# A helical minibinder against an L,D-transpeptidase domain protein

## The starting design and how it sits

The target is an L,D-TPase catalytic domain-containing protein from Actinomycetota, and the binder is a three-helix miniprotein of 73 residues. Every structure here, and every rise, fall or lack of change in binding, is a computational estimate rather than a measurement.

Target sequence: MASAGVHRGPRHHVMLSLDDRVYAAAGFLAATMLTAGLLTAGAGAGPDRRARPGARAAHRAVPGRQPLVVLSHDHAVRAAPNAQARRTGTIAARRPLTHVRTVLPVLGRARAGRGSWIHVRLPGRPNGHAGWISADHTRRTYTDWRVSIRLSTRRVTVFHRGRVEGRFRAVVGRASTPTPRGHFFVEEAVPLSRLGGPFALAISARSNVYQQFAGGPGQVALHGTTGLAGALGTAVSHGCIRLSRRAITWLARRTGPGVPLTIRS

Starting binder: SEQEEEYIDLIDEYEDEYAKEKGLTEEQKEEFNKMLTELLNTILELYRAGIIVSKEEVKALMELVAAEFERRQ

Predicted starting complex, target first:
């Protein structure tokens, strides 16, 4: 088994059929990863005193930042950003399972007269819906975390500040009880001591097949595999996304209410 | 973007096949996962800077990462 190191690849000019730019790029990236030390270093580079190339640090936008709003009160949800607009519902100040404050992704803002209004993504049906709430009795915050789920590959990819921080295999919903696609968010993290533990991240999605499940509204969650059959990387659940114990624990410790989550085919 | 999703898919598929073919232990799977994640981040940074890495280039890079992984074992 020849695992031994190629001393240096870029010096060999005799090419198969590929452009030497391909080989140069491969050699450069491999050398960069090796020089940066175990692919974990930014530390070896040390800050240069001349200038920080600070484009990332000095810019106002951080890749992957999601503005969030925290509710201290229940809010009427309205179809438009004004107090006369049709009410479409109510969003409670606290989540129903853990009673933590409701945190919603902000999609936009508007003013109408003296009023400030926030366009928010909402939990529940129809999946992915949004509405307007008054900015009164709210607090601004944000998250740098984002979750992407690919149903066709049964994978969860977790981003922090635009960088991939975790990649996990998952169980997803079977064809007859599919995991819903769309733009969602984490509503609350629920510790679980039994089936599906040790955590569930209850998300804003609801099953399109089950109007109720186990006495609840068909809420979709990311959760562990404890006591559940089905190998990671398969499509055998009733719509929830299952992760290994390690992966769900890792995720629960880094994410929380409001973290955006996209589910795609 | 569609291209970024394709990069993720390529890395994920390679990882699964490699781990199965080589019979990696759970500790080895975790190490390899981290190494490929750093490659993926490098490719994504290049893409966001306007540099398109072709599928062939991604494959070549994954093979280099695998060779380095094997040297560390």
């Amino acid at each position: 088994m020849a695992s031994a190191g190629v001393h240096r690849g870029p010096r060999h000019h005799v090419m198969l059929s590929l452009d030497d730019r391909v080989y140069a790029a491969a050699g450069f990236l491999a050398a960069t990863m090796l020089t940066a030390g175990l692919l974990t270093a930014g530390a070896g580079a040390g800050p240069d005193r001349r200038a920080r190339p600070g484009a990332r640090a000095a810019h106002r936008a951080v890749p992957g930042r999601q503005p969030l709003v925290v509710l201290s009160h229940d809010h009427a949800v309205r179809a438009a950003p004004n107090a006369q607009a049709r009410r479409t519902g109510t969003i409670a100040a606290r989540r129903p399972l853990t009673h933590v404050r409701t945190v919603l992704p902000v999609l936009g803002r508007a003013r109408a007269g003296r009023g400030s209004w926030i366009h928010v993504r909402l939990p529940g049906r129809p999946n992915g819906h949004a509405g307007w709430i008054s900015a009164d009795h709210t607090r601004r915050t944000y998250t740098d975390w984002r979750v992407s789920i690919r149903l066709s590959t049964r994978r969860v990819t977790v981003f922090h500040r635009g960088r991939v921080e975790g990649r996990f295999r998952a169980v997803v919903g079977r064809a007859s009880t599919p995991t819903p696609r769309g733009h969602f968010f984490v509503e609350e993290a629920v510790p679980l001591s039994r089936l599906g533990g040790p955590f569930a991240l209850a998300i804003s999605a609801r099953s399109n097949v089950y109007q109720q499940f186990a006495g609840g509204p068909g809420q979709v969650a990311l959760h562990g595999t404890t006591g559940l059959a089905g190998a990671l990387g398969t499509a055998v659940s009733h719509g929830c996304i299952r992760l290994s114990r390690r992966a769900i624990t890792w995720l629960a410790r880094r994410t929380g209410p409001g973290v955006p989550l996209t589910i795609r085919s | 973007s569609e291209q970024e999703e394709e990069y993720i898919d390529l890395i994920d598929e390679y990882e699964d096949e490699y781990a199965k073919e080589k019979g990696l232990t759970e500790e080895q799977k975790e190490e390899f996962n981290k190494m490929l994640t750093e490659l993926l981040n490098t490719i994504l940074e290049l893409y966001r800077a306007g540099i398109i890495v072709s599928k062939e280039e991604v494959k070549a890079l994954m093979e280099l990462v695998a060779a380095e992984f094997e040297r560390r074992q």

Helix 1 of the binder presents the acidic D9, D12, E15 and D16 to target arginines R150, R155 and R167, all on strands. In helix 2, N33 and N41 hydrogen-bond to the target backbone at R167 and V164, while T37 and L40 rest against V164. The same helix pairs E30 with target R246, and E38 and E45 with target R163. Helix 3 lies against hydrophobic target residues, including V22, A26 and L29.

Each step mutates the current lead, initially this design, and is compared with it.

## Helices 1 and 2 along the target's strands

Step 1. Here's the takeaway for D16->Y + L36->Q + R48->L: predicted binding deteriorates. In helix 1, D16 gives up its salt bridge with target R155, and the tyrosine lies against R169 instead. In helix 2, R48 loses its hydrogen bond to the backbone of target G162, with leucine finding no lasting partner, while position 36 only grazes R167 either way. The pose shifts. Losing polar contacts is a plausible cost, but it cannot be assigned to one mutation. The lead is unchanged.

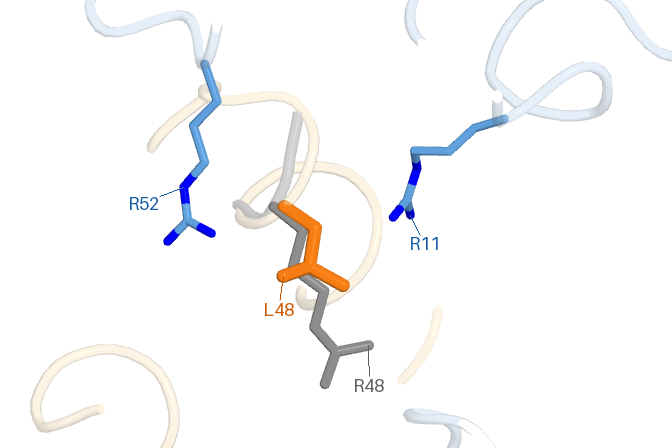
R48->L near target R11 and R52, with the old binder overlaid on the new pose; in close-ups the old side chain is gray, the new one orange and target residues blue. Throughout, dashed lines are the polar contacts of just the one model drawn; the text follows the consensus of the predictions, so the two can differ.

Step 2. What happens to modelled binding with D9->W + E45->R + E70->T is that it stays put. Tryptophan packs against target R150 where D9 formed a salt bridge, and R45 puts a positive charge beside target R163, the former partner of E45. Position 70, in helix 3, has no stable contact before or after. As the pose shifts, binder E5 gains a backbone hydrogen bond with R150 and binder L61 leaves target L29. The new contacts may offset the poorer charge matching, but the variant is not kept.

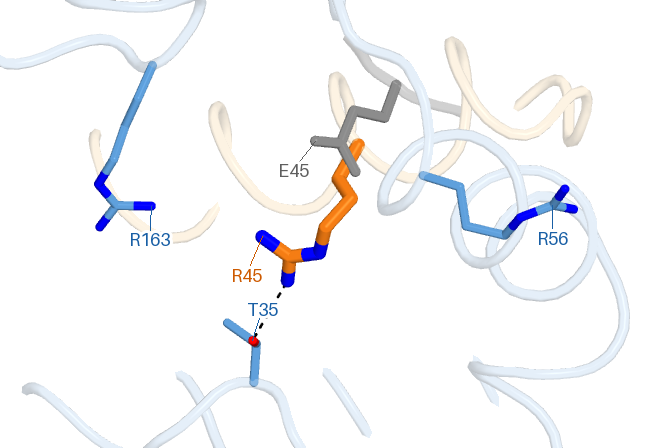
E45->R with target T35, R56 and R163.

Step 3. With N33->H + R71->E applied, binding to the target is predicted to be reduced. Histidine still hydrogen-bonds with target R167 and also packs against it, but the asparagine's bond to that residue's backbone is gone. The pose shifts, and binder E30 loses its salt bridge with target R246. Position 71, in helix 3, stays out of steady contact. A ring may fit the strand less well than a small amide, although the charge reversal at 71 could also contribute. Neither mutation carries forward.

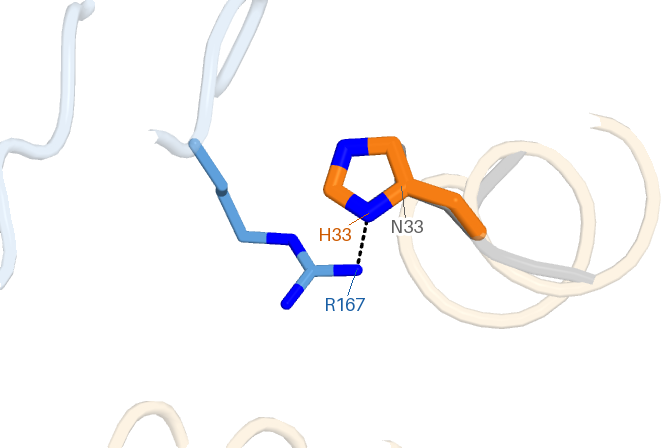
N33->H beside target R167, with the old binder overlaid on the new pose.

Step 4. Within the binder, the D12->N change does not appreciably alter predicted affinity. This helix 1 aspartate packs against target R155 and forms salt bridges with R155 and R167. In a shifted pose, asparagine keeps the packing and hydrogen-bonds to both arginines. A neutral group of similar shape apparently serves as well here, and the starting design remains the lead.

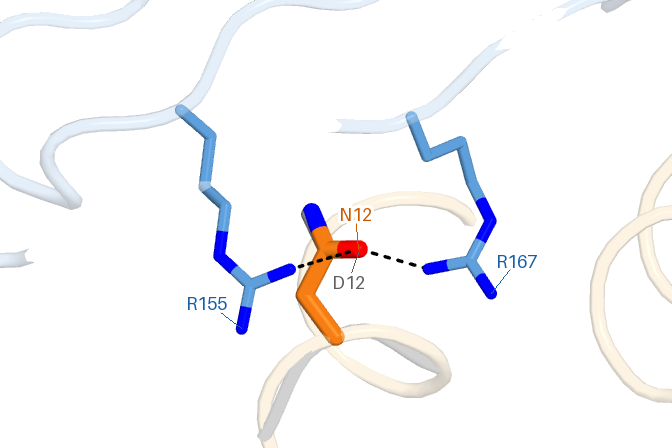
D12->N with target R155 and R167, the old binder overlaid on the new pose.

## The rim of the interface and the arginine patch

Step 5. The takeaway for A49->G + V65->L is that computed binding improves. A49, late in helix 2, has no steady contact, and glycine only brushes target H59. In helix 3, V65 grazes target M33, whereas leucine has no lasting partner. The pose shifts and binder L61 loses its packing against target L29. These contacts do not explain the gain. Both mutations enter the current lead.

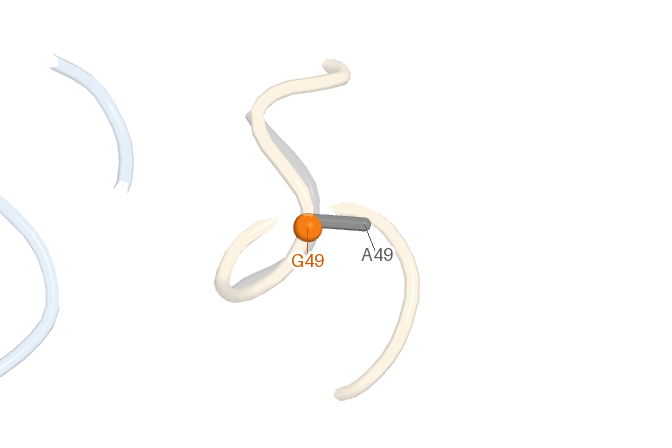
A49->G, with the old binder overlaid on the new pose and no target residue close enough to draw.

Step 6. With D12->N on this new background, predicted binding stays where it is. Here the aspartate packs against target R155 and has a salt bridge only with R167. Asparagine again keeps the packing and hydrogen-bonds to both, with a shift in pose. Polar contact seems to matter more than formal charge at this position. The lead keeps D12.

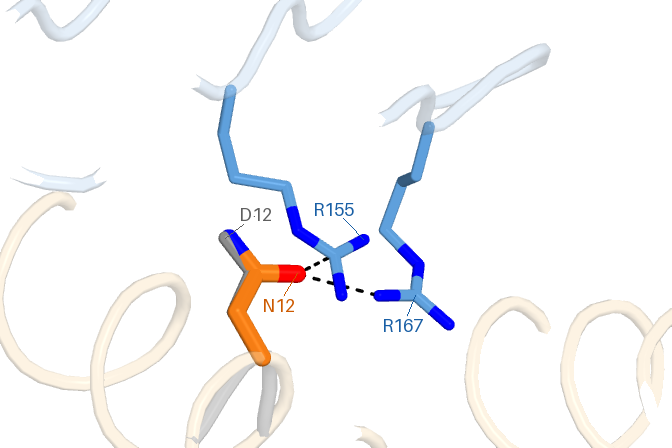
D12->N at target R155 and R167, with the old binder superposed on the new pose.

Step 7. With Y47->L applied, modelled binding is reduced. The helix 2 tyrosine makes only a glancing contact with target A58, leucine makes no steady one, and the binder adopts a different pose. So small a contact hardly accounts for the loss; the ring may instead help hold the binder's own helices in place. Y47 stays.

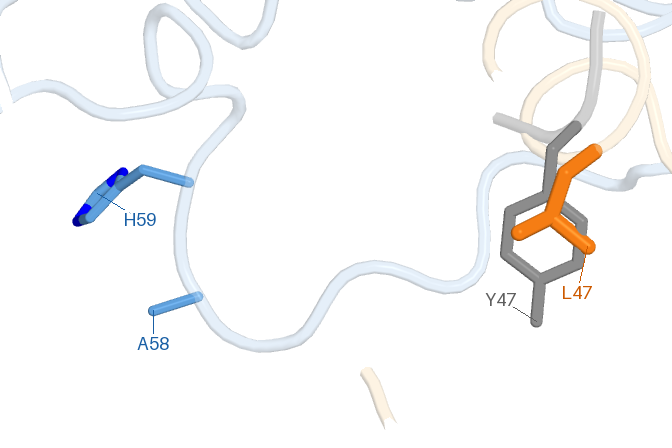
Y47->L with target A58 and H59.

Step 8. The E31->M + M35->R pair does not noticeably alter the binder's computed affinity. Neither helix 2 position has a stable target contact before or after, which may be why the changes in charge are tolerated. The pose is different, however, so similar predicted binding need not mean the same interface. The pair is not adopted.

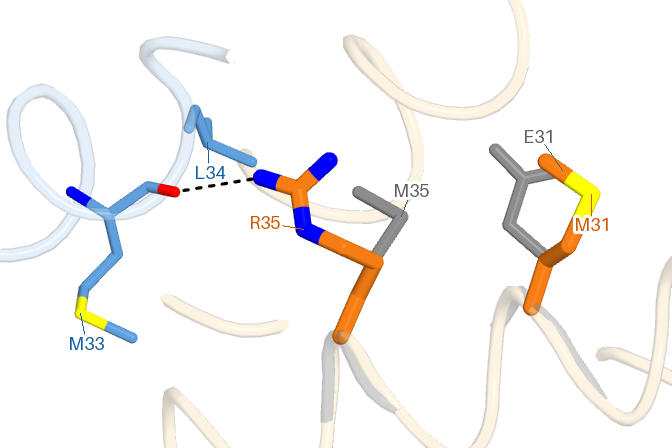
M35->R and E31->M with target M33 and L34, the old binder overlaid on the new pose.

Step 9. Here's the takeaway for D16->M: predicted binding deteriorates. In the current lead, this helix 1 aspartate forms salt bridges with target R155 and R169. Methionine merely skims R155, and the pose shifts. Together with the tyrosine in step 1, this suggests that the site favors a negative charge over added bulk. D16 is retained.

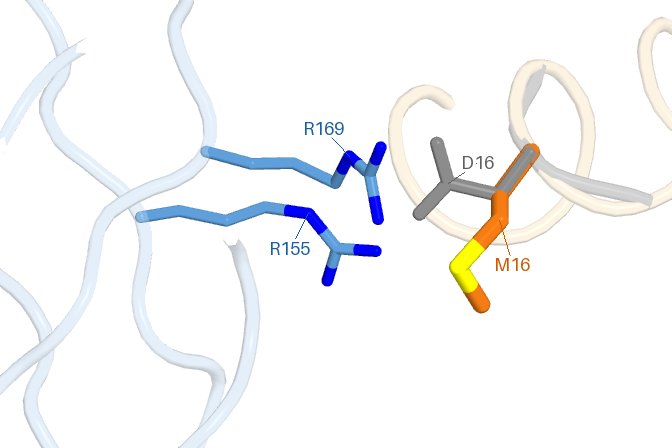
D16->M with target R155 and R169, the old binder overlaid on the new pose.

## Helix 2 and its neighbors

Step 10. What happens to predicted binding with N41->D is that it goes down sharply. N41 packs against target R163 and V164 and hydrogen-bonds to the V164 backbone; with aspartate, no reliable pose emerges. Asparagine can donate a hydrogen bond to a backbone carbonyl, whereas a carboxylate cannot and is costly to bury. That is a likely explanation, and it suggests that a nearby arginine is not reason enough to add an acid. N41 stays.

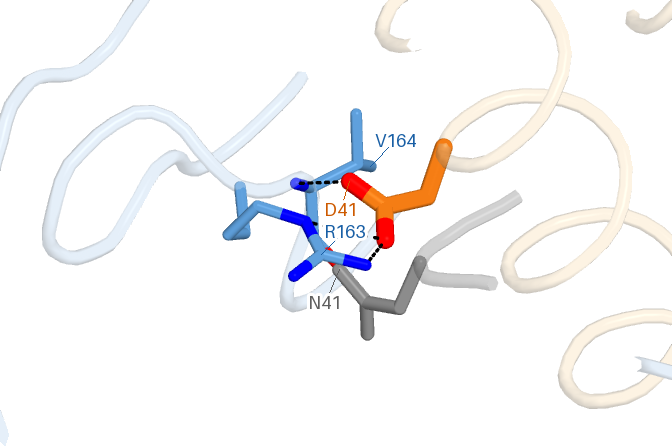
N41->D with target R163 and V164.

Step 11. With L36->Q applied alone, binding is expected to be maintained. Leucine and glutamine both just brush target R167, though the pose shifts. This points toward the mutations at 16 or 48 as the cause of the loss in step 1, allowing for the different background. The lead keeps L36.

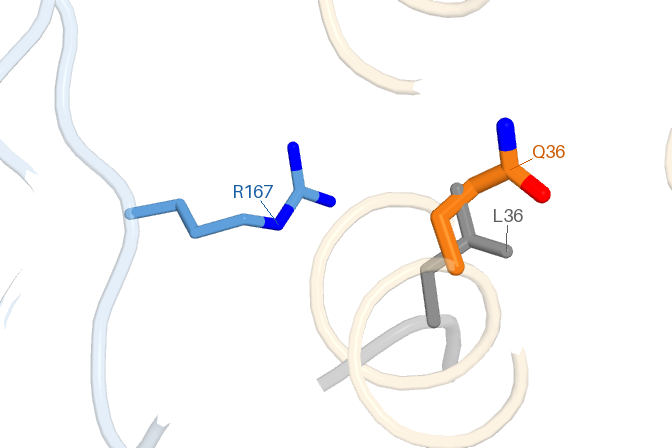
L36->Q beside target R167.

Step 12. Within the binder, R48->F leaves modelled affinity about the same. In the current lead, R48 packs against target H59, shares a backbone hydrogen bond with it, and bonds to the backbone of G162. Phenylalanine gives these up and settles against target V62 in a shifted pose. Hydrophobic packing may compensate, so the G162 bond looks replaceable. With no gain, R48 remains.

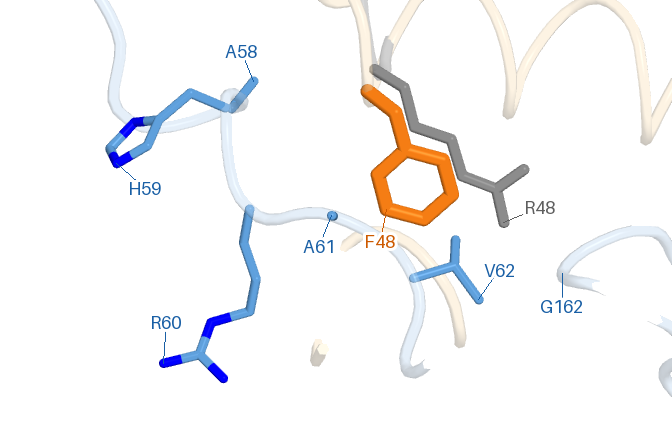
R48->F among target A58, H59, R60, A61, V62 and G162.

Step 13. The takeaway for K34->A + L36->V is that computed binding worsens. Binder position 34 has no steady contact in either form, while valine packs against target R167 more fully than leucine does, and the pose shifts. The contacts give no clear reason for the decline. Valine's branching suits a helix less well than leucine or glutamine, but it is not tested alone. Both mutations are dropped.

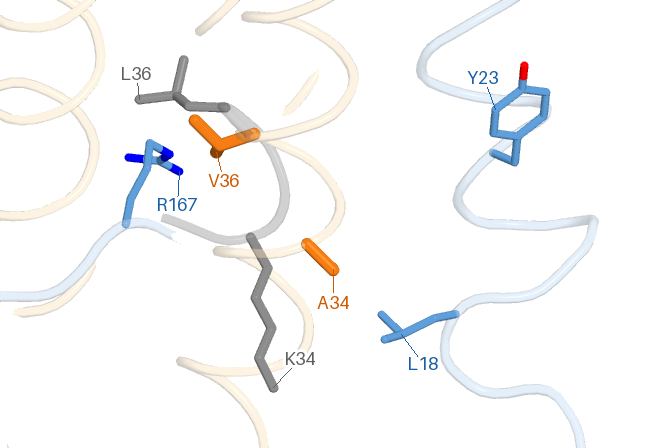
L36->V and K34->A with target L18, Y23 and R167.

Step 14. With D12->N + I52->K + L65->V, predicted binding goes up. N12 again replaces the salt bridge to target R167 with hydrogen bonds to R155 and R167. In the loop after helix 2, I52 grazes target A43, and lysine grazes R21 instead. Restoring valine at 65 brings packing against target L29 in the shifted pose. D12->N is neutral alone, so the gain may come from the other mutations or from the combination. All three enter the lead, which also keeps G49.

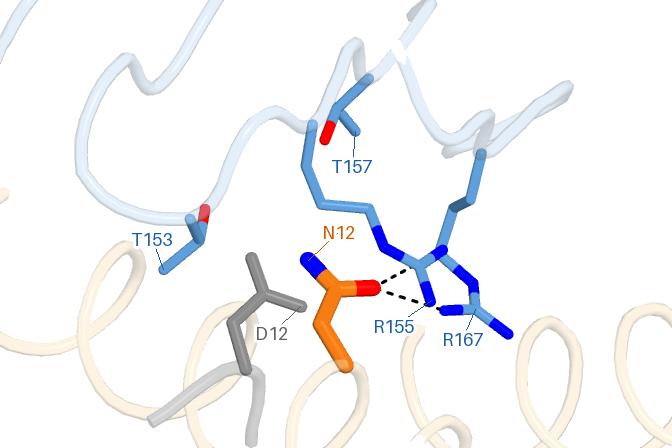
D12->N with target T153, R155, T157 and R167.

Step 15. With N33->L + E38->M + L40->K applied, modelled binding is greatly reduced. In the lead, N33 bonds to the backbone of target R167, E38 packs against T32 and pairs with R163, and L40 rests on V164. The variant has no dependable pose. It removes a hydrogen-bonding side chain and an acid while placing a positive charge at a hydrophobic contact, and any of these could be responsible. The lead is unchanged.

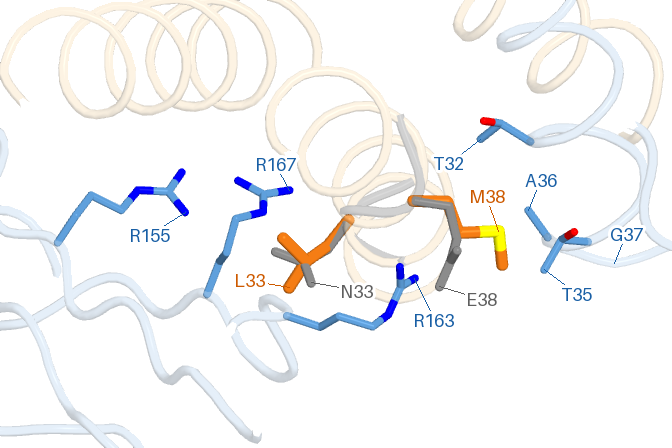
E38->M and N33->L with target T32, T35, A36, G37, R155, R163 and R167, the variant overlaid on the earlier design's pose.

## Helix 3 and the flanks of the strand contact

Step 16. The L61->A change has no clear effect on the binder's predicted affinity. The helix 3 leucine packs against target A25 and L29, and alanine keeps only L29. As the pose shifts, binder E57 picks up A25 and binder L64 picks up A26. This surface seems able to redistribute its packing around a smaller side chain. The lead keeps L61.

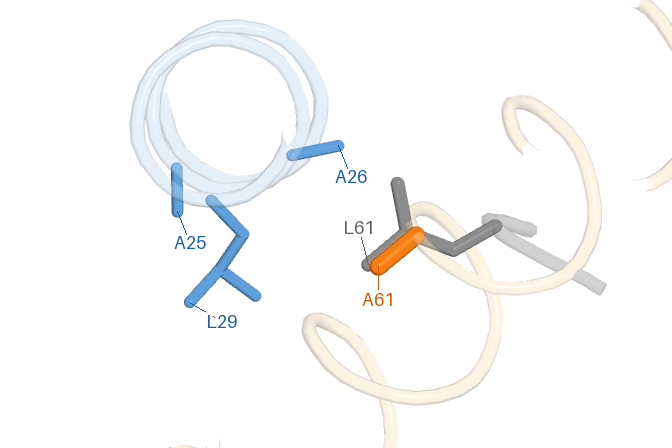
L61->A with target A25, A26 and L29.

Step 17. Here's the takeaway for E15->W + R48->V: computed binding deteriorates severely. In the lead, E15 in helix 1 forms salt bridges with target R155 and R167, while R48 packs against A61 and bonds to the G162 backbone. No trustworthy pose is found for the variant. Since position 48 tolerates phenylalanine, losing the acid is a reasonable suspect, but the much smaller valine could also be at fault. Neither mutation is kept.

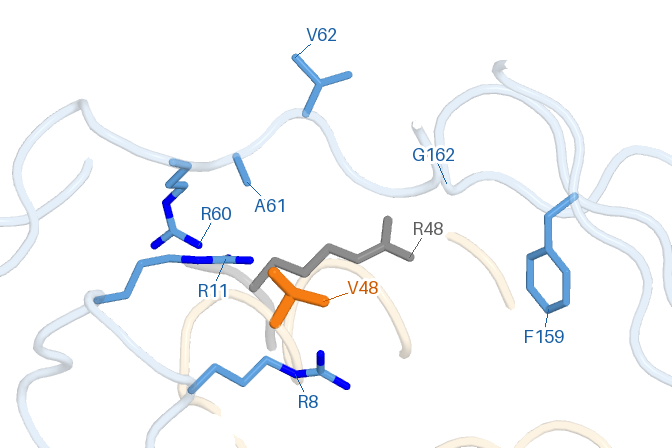
R48->V with target R8, R11, R60, A61, V62, F159 and G162.

Step 18. What happens to predicted binding with K29->E is that it goes up. Binder K29, early in helix 2, sits close to the like-charged target R169. Glutamate forms a salt bridge with that arginine, and the pose shifts. Turning repulsion into attraction is the likely reason for the gain, which belongs to this single mutation. E29 joins the lead.

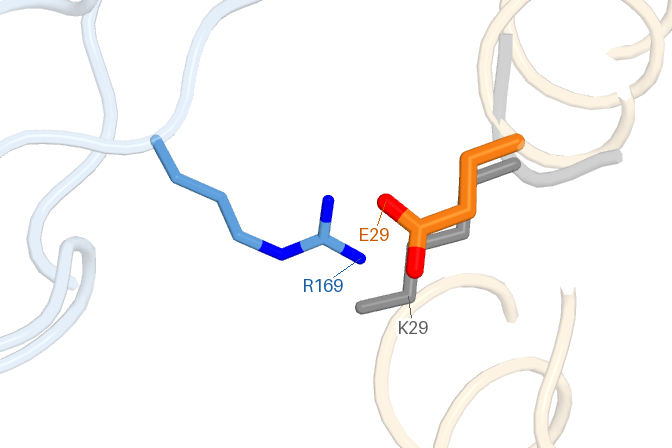
K29->E beside target R169.

## The resulting complex

The best design overall is the lead from step 18, which differs from the start by D12->N + K29->E + A49->G + I52->K. Its predicted binding is far better than that of the starting design, and its interface is modelled with confidence.

Final binder: SEQEEEYIDLINEYEDEYAKEKGLTEEQEEEFNKMLTELLNTILELYRGGIKVSKEEVKALMELVAAEFERRQ

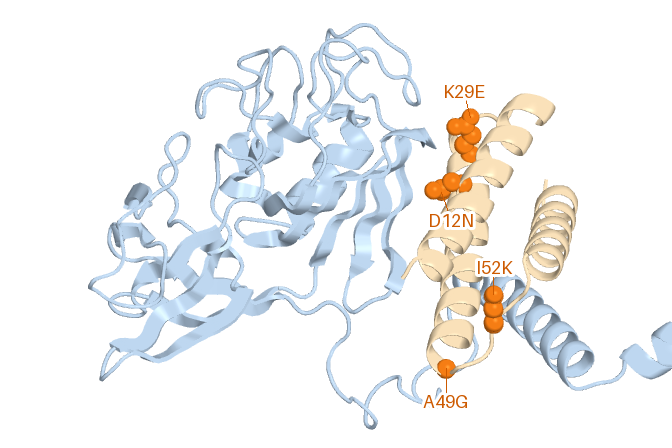
The whole final complex, with the target pale blue, the binder pale orange and side chains that differ from the start as orange spheres.

## What this target wants from a binder

The predictions favor acidic side chains facing the target's arginines. The clearest cases are binder D16, which pairs with R155 and R169, and E29, which also pairs with R169. Binder E15 engages R155 and R167, where position 12 accepts either aspartate or asparagine. Around them, binder E5, D9 and E30 meet R264, R150 and R246, and E38 and E45 meet R163, though none of these is tested alone.

Along helix 2, the predictions favor small amides that bond to the target's backbone: N41 at V164 and, on less direct evidence, N33 at R167. Binder T37 and L40 supply packing against V164, and Y47 is favored over leucine despite its slight contact. There is more latitude elsewhere in the binder, with glutamine tolerated at 36, phenylalanine at 48 and alanine at 61.

The predictions argue against an aspartate at binder position 41, a hydrophobic residue at 16 and a positive charge facing target R169. They also counsel caution in replacing E15 or in changing N33, E38 and L40 together.